The patch of the RNA-binding protein KhpA that this nanobody covered spans a helical face, a glycine-rich loop and the edge of a beta sheet. It mixes greasy side chains and exposed backbone with both acidic and basic residues.

Target sequence: MKNLLEFILIHLVEHPEDVSIEERENGDTTEFIIHVHAEDMGRVIGKGGSVIHAIRNISRIRAVKEGIRARVIVEDQEPTQQASEDQSSETPSDET

Starting nanobody: EVQLVESGGGLVQAGGSLRLSCVASGITLRNSIMAWYRQPPGNERDWVATIYRKYTYYADSVKGRFTVSRDNAKNTLYLQMNSLEPEDTATYYCWDEDNDIWGQGTLVTVSS

Co-folded model of the target and the binder:
């Protein structure tokens, strides 16, 4: 799955060096989080969502073959310490 | 379980304005890829606008007149439509790309 998504994305975007796929488990679902350069977000989504829809369809077929339930998520780069989900370890102390 | 419900459609004169709302239940719109589409009478559904986080994208025919926005606290997607033209007459749908679900649609009629 991850290699398939990377292969598709590096051929769609203008900044292939910023493409990464994060794999995360959420219950019985494997989440594949696509990170791309902000300039490439429109290209990955496509007019009317057509490009991301095609990517999700291909991913669903691959997920059946791998015996997993998959969800594809697209995120832009964020310059913060990690995702915005934040556990934020960057501010060591205390935060909570 | 999961629903999108559009509202705010109606009859308006050319040059007028409307704001459409799309309220989600059973899902969180925060950080979702959402889009507005419209289907003119007797025609296919056309893309209007897409929003993802701070990024917005528009069809050329509506650029500068329509603004898509989202209120994450209210789990609501908006489409502000200004300088409406008769060609904007359509049923407007919101779409959640991540879950591939559509709302029921809200009819907008622009009279000349």
């Amino acid at each position: 799955m991850k290699n398939l998504l990377e292969f598709i994305l590096i051929h769609l975007v203008e900044h292939p060096e910023d493409v990464s796929i994060e794999e995360r488990e959420n219950g019985d679902t494997t989440e594949f989080i696509i990170h791309v350069h902000a300039e490439d977000m429109g290209r990955v989504i496509g007019k009317g969502g057509s490009v991301i829809h095609a990517i999700r369809n291909i991913s669903r077929i691959r997920a059946v073959k791998e015996g997993i339930r998959a969800r594809v998520i697209v995120e832009d780069q964020e310059p913060t310490q990690q995702a915005s989900e934040d556990q934020s370890s960057e501010t060591p102390s205390d935060e909570t | 379980e999961v629903q999108l419900v559009e509202s705010g459609g109606g009859l308006v004169q050319a040059g007028g304005s409307l704001r459409l709302s799309c309220v989600a239940s059973g899902i969180t719109l925060r950080n979702s890829i959402m889009a507005w589409y419209r289907q003119p009478p007797g025609n296919e559904r056309d893309w209007v606008a897409t929003i993802y986080r701070k990024y917005t994208y528009y069809a050329d025919s509506v650029k500068g007149r329509f603004t898509v926005s989202r209120d994450n606290a209210k789990n609501t997607l908006y489409l502000q439509m200004n300088s409406l033209e008769p060609e904007d007459t359509a049923t407007y749908y919101c779409w959640d790309e991540d879950n591939d679900i559509w709302g029921q649609g809200t009819l907008v009629t622009v009279s000349s």

All structures and binding effects here are computed estimates that would need confirming at the bench. Edits refer to the binder, numbered straight along its chain. Each mutant was built on and compared with the best design so far, called the parent.

The short version for p.Tyr52Phe, p.Lys54Arg and p.Asp98Glu: far better predicted binding. The pose shifted, and binder Phe52 gave up tyrosine's hydrogen bond to the backbone of target Val74 while still resting against Met41, Ile45 and Val74. Binder Arg54 formed a new salt bridge with target Asp76. The longer Glu98 paired with target Arg56 and Arg71, which aspartate had only grazed. The added charge pairs may explain the gain, though no edit can be credited alone. This became the parent.

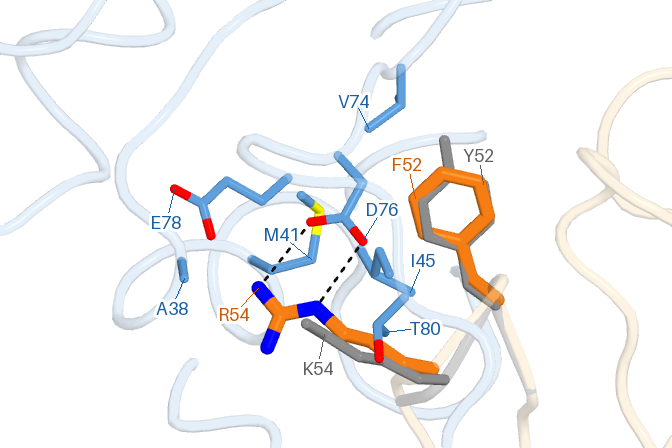
The p.Tyr52Phe and p.Lys54Arg edits near target Met41, Ile45, Val74 and Asp76, with old side chains gray, new ones orange and target residues blue. In every panel, a dashed line is a polar contact in that particular model; the description keeps to bonds found in a majority of the models.

Next came p.Ile33Val with p.Tyr58Leu, a predicted step back from the parent. The pose moved, and the shorter binder Val33 kept target Ile52 but lost Ile45, perhaps thinning the hydrophobic contact. Binder position 58 had no steady partner either way. Both edits were dropped.

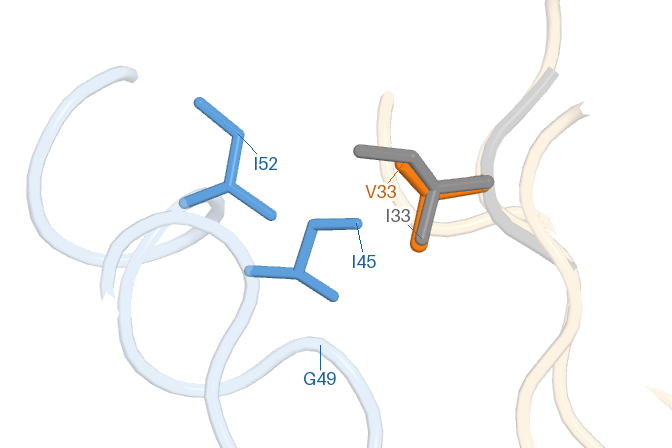
The p.Ile33Val edit beside target Ile45 and Ile52.

Relative to the parent, p.Glu97Phe with p.Glu98Asp greatly weakened the modelled association, and was discarded. Binder Glu97 had lain against target Ile52, hydrogen-bonded to His53 and paired with Arg56, next to the salt bridges of binder Glu98. The mutant had no reliable pose, so its contacts are unknown, but phenylalanine cannot supply the lost charge.

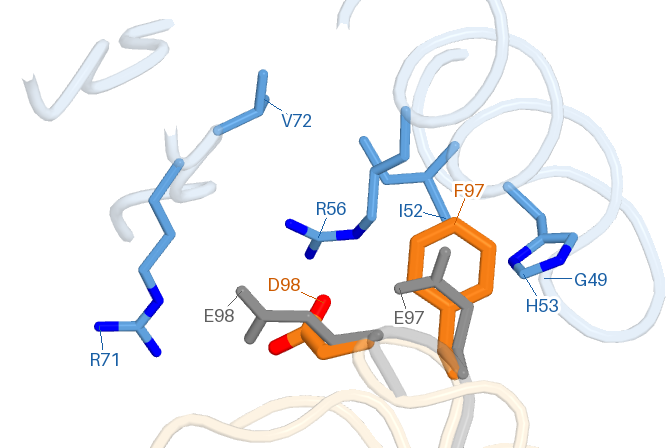
The p.Glu97Phe and p.Glu98Asp edits laid onto the parent's pose, near target His53, Arg56 and Arg71.

Predicted affinity for p.Met34Ile with p.Arg53Lys went up, making this the parent. Binder Lys53 preserved arginine's salt bridge to target Glu75 but, in this model, no longer leaned on Asp76. Binder position 34 made no steady contact before or after. The contacts do not explain the gain.

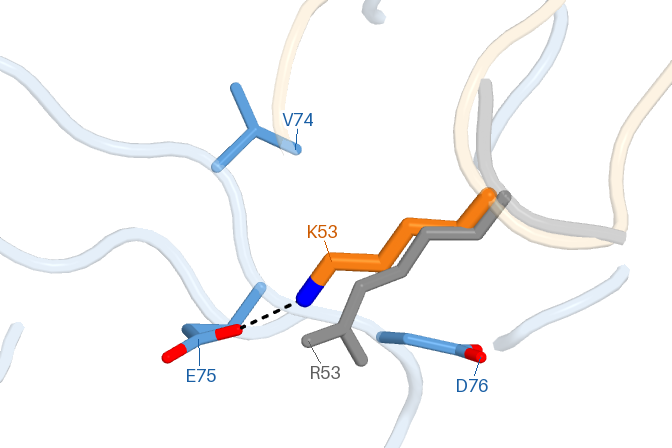
The p.Arg53Lys edit near target Glu75 and Asp76.

Binding for p.Thr50Leu looked stronger than the parent's in the model. In the binder's CDR2, threonine had only brushed target Ile45, Gly48 and Gly49, whereas leucine settled against Ile45 and Gly48, probably filling a hydrophobic gap. Binder Tyr57 also reached target Ile45, although binder Ile33, Tyr55 and Trp95 each lost a contact. The edit was kept.

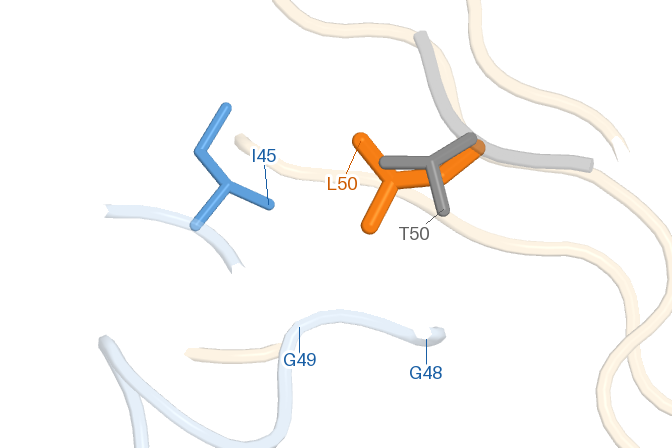
The p.Thr50Leu edit beside target Ile45, Gly48 and Gly49.

According to the prediction, p.Arg54Ile with p.Glu98Tyr bound far worse than the parent. Binder Ile54 hardly reached target Asp76, arginine's salt-bridge partner. Binder Tyr98 lay against target Arg56 and Arg71 and hydrogen-bonded to the latter, but could not replace glutamate's salt bridges. Losing charge pairs at both sites was the likely cost, and the parent stayed.

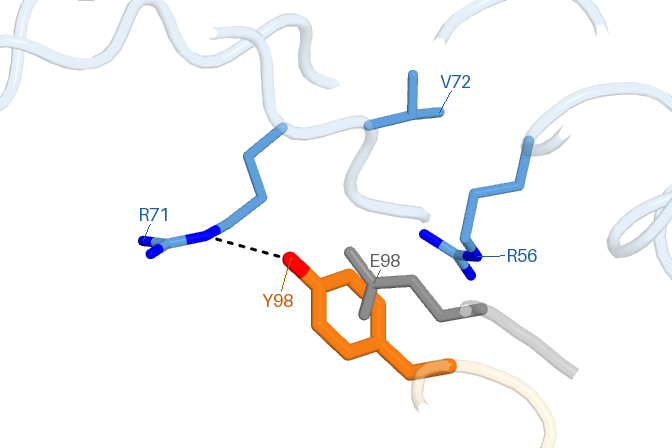
The p.Glu98Tyr edit near target Arg56 and Arg71.

The short version for p.Asp100Asn: about the same predicted binding. Both side chains at this CDR3 position rested on target His53, suggesting that the charge mattered little. The parent kept its aspartate.

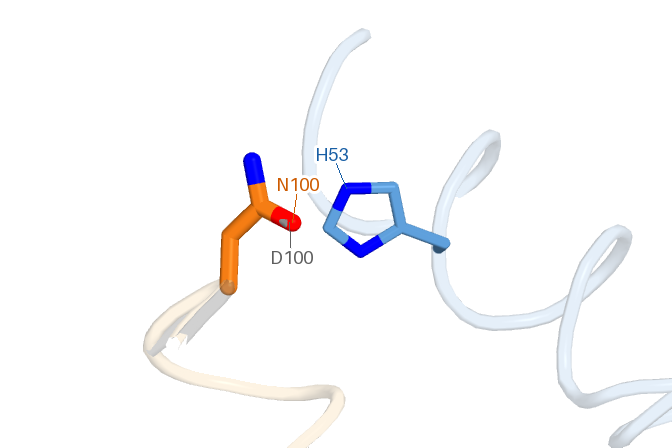
The p.Asp100Asn edit beside target His53.

Next came p.Phe52Glu, a large predicted step back. The binder's ring had covered target Met41, Ile45 and Val74, but glutamate touched only Ile45. Binder Tyr57 also lost its hydrogen bond to target Gly42. A charged group probably sits poorly on so greasy a patch, and phenylalanine stayed.

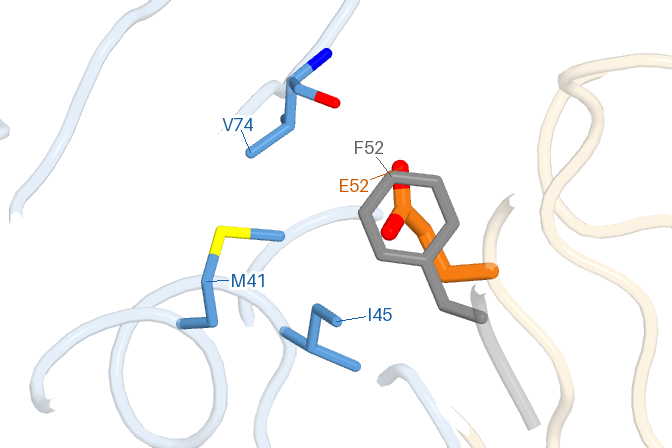
The p.Phe52Glu edit near target Met41, Ile45 and Val74.

Relative to the parent, p.Leu50Tyr sharply weakened the modelled association. Tyrosine kept leucine's contacts with target Ile45 and Gly48, added Gly46 and Lys47, and hydrogen-bonded to the Gly46 backbone. Meanwhile, binder Ile33 gained target Ile45 and binder Tyr57 lost it. The extra contacts do not explain the decline, though the ring may have been too bulky beside the loop. Leucine was retained.

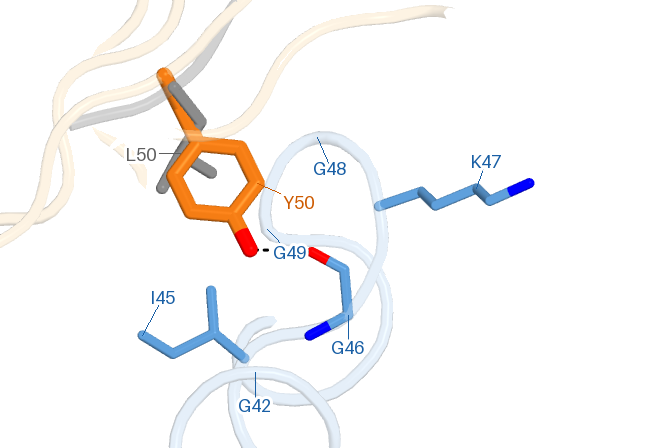
The p.Leu50Tyr edit beside target Ile45, Gly46, Lys47 and Gly48.

Predicted affinity for p.Glu97Trp fell steeply. Tryptophan still lay against target Ile52, His53 and Arg56, added Val72 and made backbone hydrogen bonds. However, glutamate's hydrogen bonds to His53 and salt bridge to Arg56 disappeared, and binder Arg54, Tyr57 and Glu98 each lost some packing. Bulk apparently could not substitute for that polar network, so the edit was dropped.

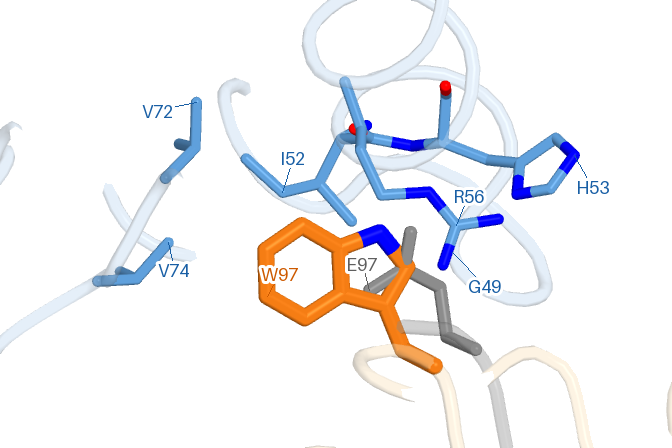
The p.Glu97Trp edit near target Ile52, His53, Arg56 and Val72.

Binding for p.Tyr57His looked far weaker than the parent's in the model. Tyrosine had covered target Gly42 and Ile45 and hydrogen-bonded to the Gly42 backbone. Histidine, perhaps too short, found no steady contact. The pose shifted, with binder Tyr55 leaving target Asp76 for Gly42 and Ile45. The parent stood.

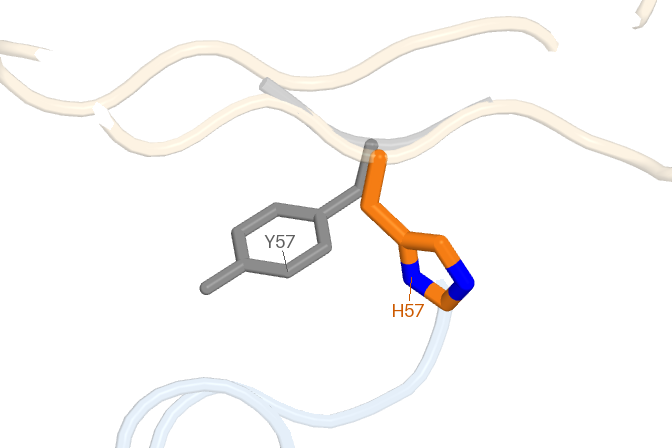
The p.Tyr57His edit, with no target residue close enough to be drawn.

According to the prediction, p.Phe52Ser, p.Tyr55Phe and p.Trp95Tyr together bound far worse, and none was kept. No trustworthy pose emerged. The edits removed the binder ring covering target Met41, Ile45 and Val74, deleted the hydroxyl that bonded to Asp76, and shrank the side chain on His53. Any of these could have contributed.

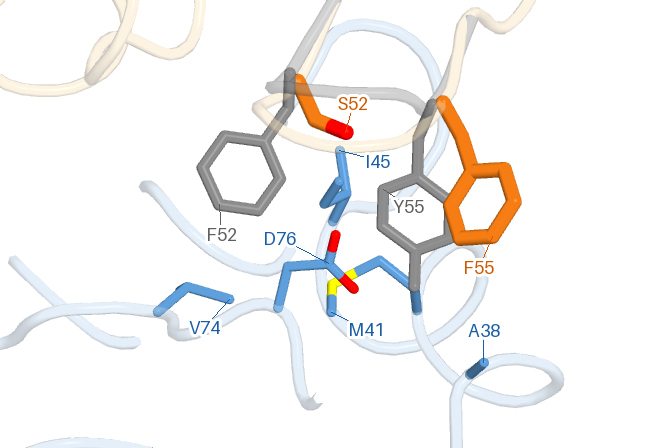
The p.Phe52Ser and p.Tyr55Phe edits laid onto the parent's pose, near target Met41, Ile45, Val74 and Asp76.

The short version for p.Arg54Ile, p.Trp95His and p.Glu97Tyr: far worse predicted binding. Again the pose was too uncertain to read. The binder lost the charges that had paired with target Asp76 and Arg56, along with the large ring on His53, and their effects cannot be separated. The parent stayed.

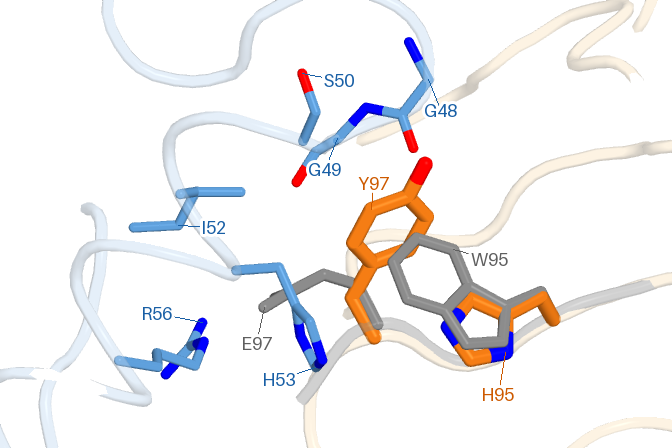
The p.Trp95His and p.Glu97Tyr edits laid onto the parent's pose, near target Ile52, His53 and Arg56.

Next came p.Lys53Arg with p.Glu98Asp, a large predicted step back. Binder Arg53 matched the parent's lysine, pairing with target Glu75 and touching Asp76. Binder Asp98 kept the salt bridge to target Arg56 but lost the one to Arg71 and a backbone hydrogen bond to Arg60. Shorter reach is a plausible cause, although neither edit was tested alone. Both were discarded.

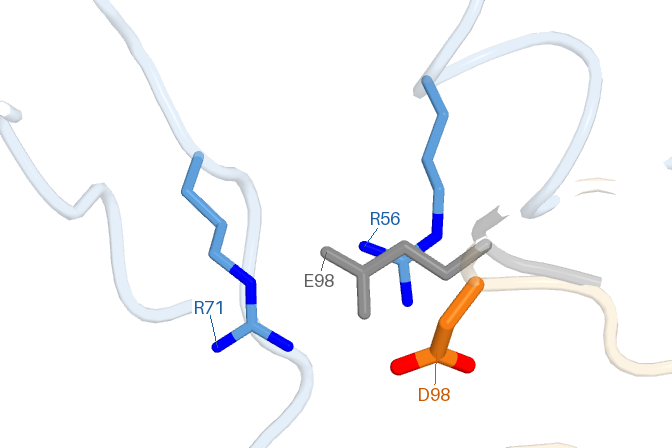
The p.Glu98Asp edit near target Arg56 and Arg71.

Relative to the parent, p.Leu50Ser greatly weakened the modelled association. Serine only skimmed target Gly48 and Gly49, giving up leucine's hold on Ile45, and binder Glu98 lost its salt bridge to target Arg56. A small polar residue probably left the space unfilled. Leucine remained.

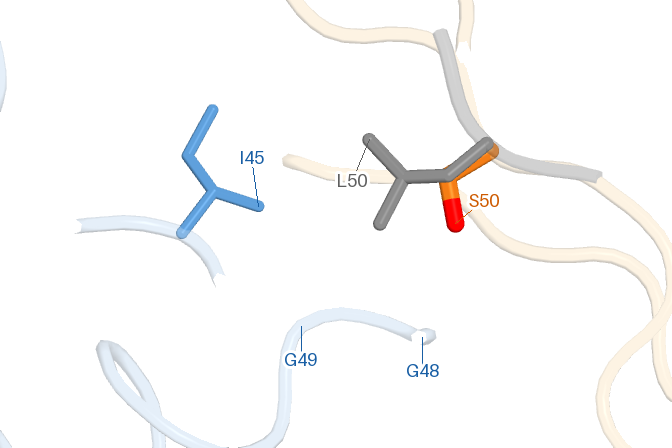
The p.Leu50Ser edit beside target Ile45, Gly48 and Gly49.

Predicted affinity for p.Arg54Met, p.Tyr57Leu and p.Glu97Asn dropped sharply. Binder Met54 lost target Asp76, and binder Leu57 gave up the Gly42 hydrogen bond, only grazing target Ile45 and Gly46. Binder Asn97 hydrogen-bonded to target Gly49 and Arg56, but neither it nor binder Glu98 formed a salt bridge with Arg56. With several anchors gone together, none can be singled out. The parent stood.

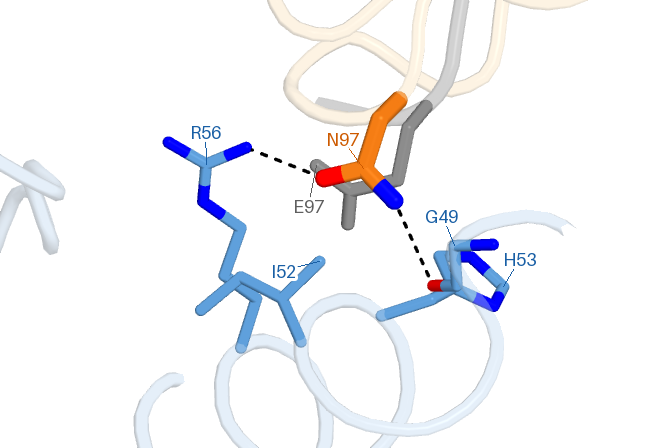
The p.Glu97Asn edit near target Gly49, His53 and Arg56.

The best design overall therefore carried p.Met34Ile, p.Thr50Leu, p.Tyr52Phe, p.Arg53Lys, p.Lys54Arg and p.Asp98Glu. It had a confidently modelled interface and was predicted to bind far better than the starting nanobody.

Final sequence: EVQLVESGGGLVQAGGSLRLSCVASGITLRNSIIAWYRQPPGNERDWVALIFKRYTYYADSVKGRFTVSRDNAKNTLYLQMNSLEPEDTATYYCWDEENDIWGQGTLVTVSS

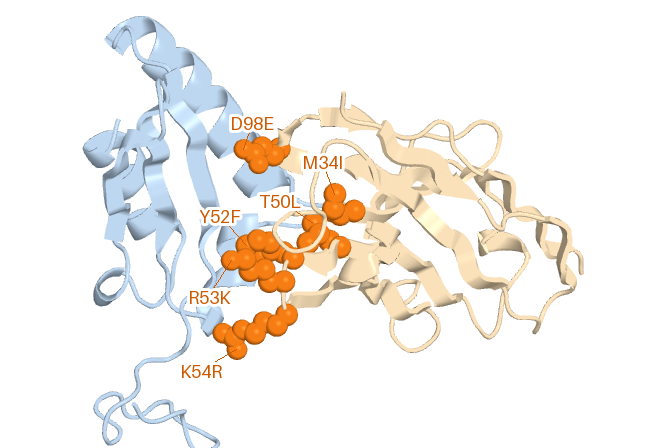
The final complex, with the target pale blue, the binder pale orange and side chains that differ from the start as orange spheres.

On this target, the predictions favor a hydrophobic center flanked by matched charges. The binder's Leu50, Phe52 and Tyr57 cover the patch around target Ile45, with Tyr57 also bonding to the Gly42 backbone. Binder Ile33 meets target Ile52, while framework Tyr37 and Trp47 rest on the loop at target Gly48.

On one flank, the models favor basic binder residues at 53 and 54 facing target Glu75 and Asp76, supported by binder Tyr55. On the other, they favor glutamates at binder 97 and 98 for target His53, Arg56 and Arg71. The evidence for 53, 54, 55 and 98 comes only from combined edits, and charge at binder 100 seems optional.

They disfavor a small polar residue or a bulky ring at binder 50, an acid at 52, a shorter side chain at 57, and trading the salt bridges for aromatic bulk, even when that adds contacts.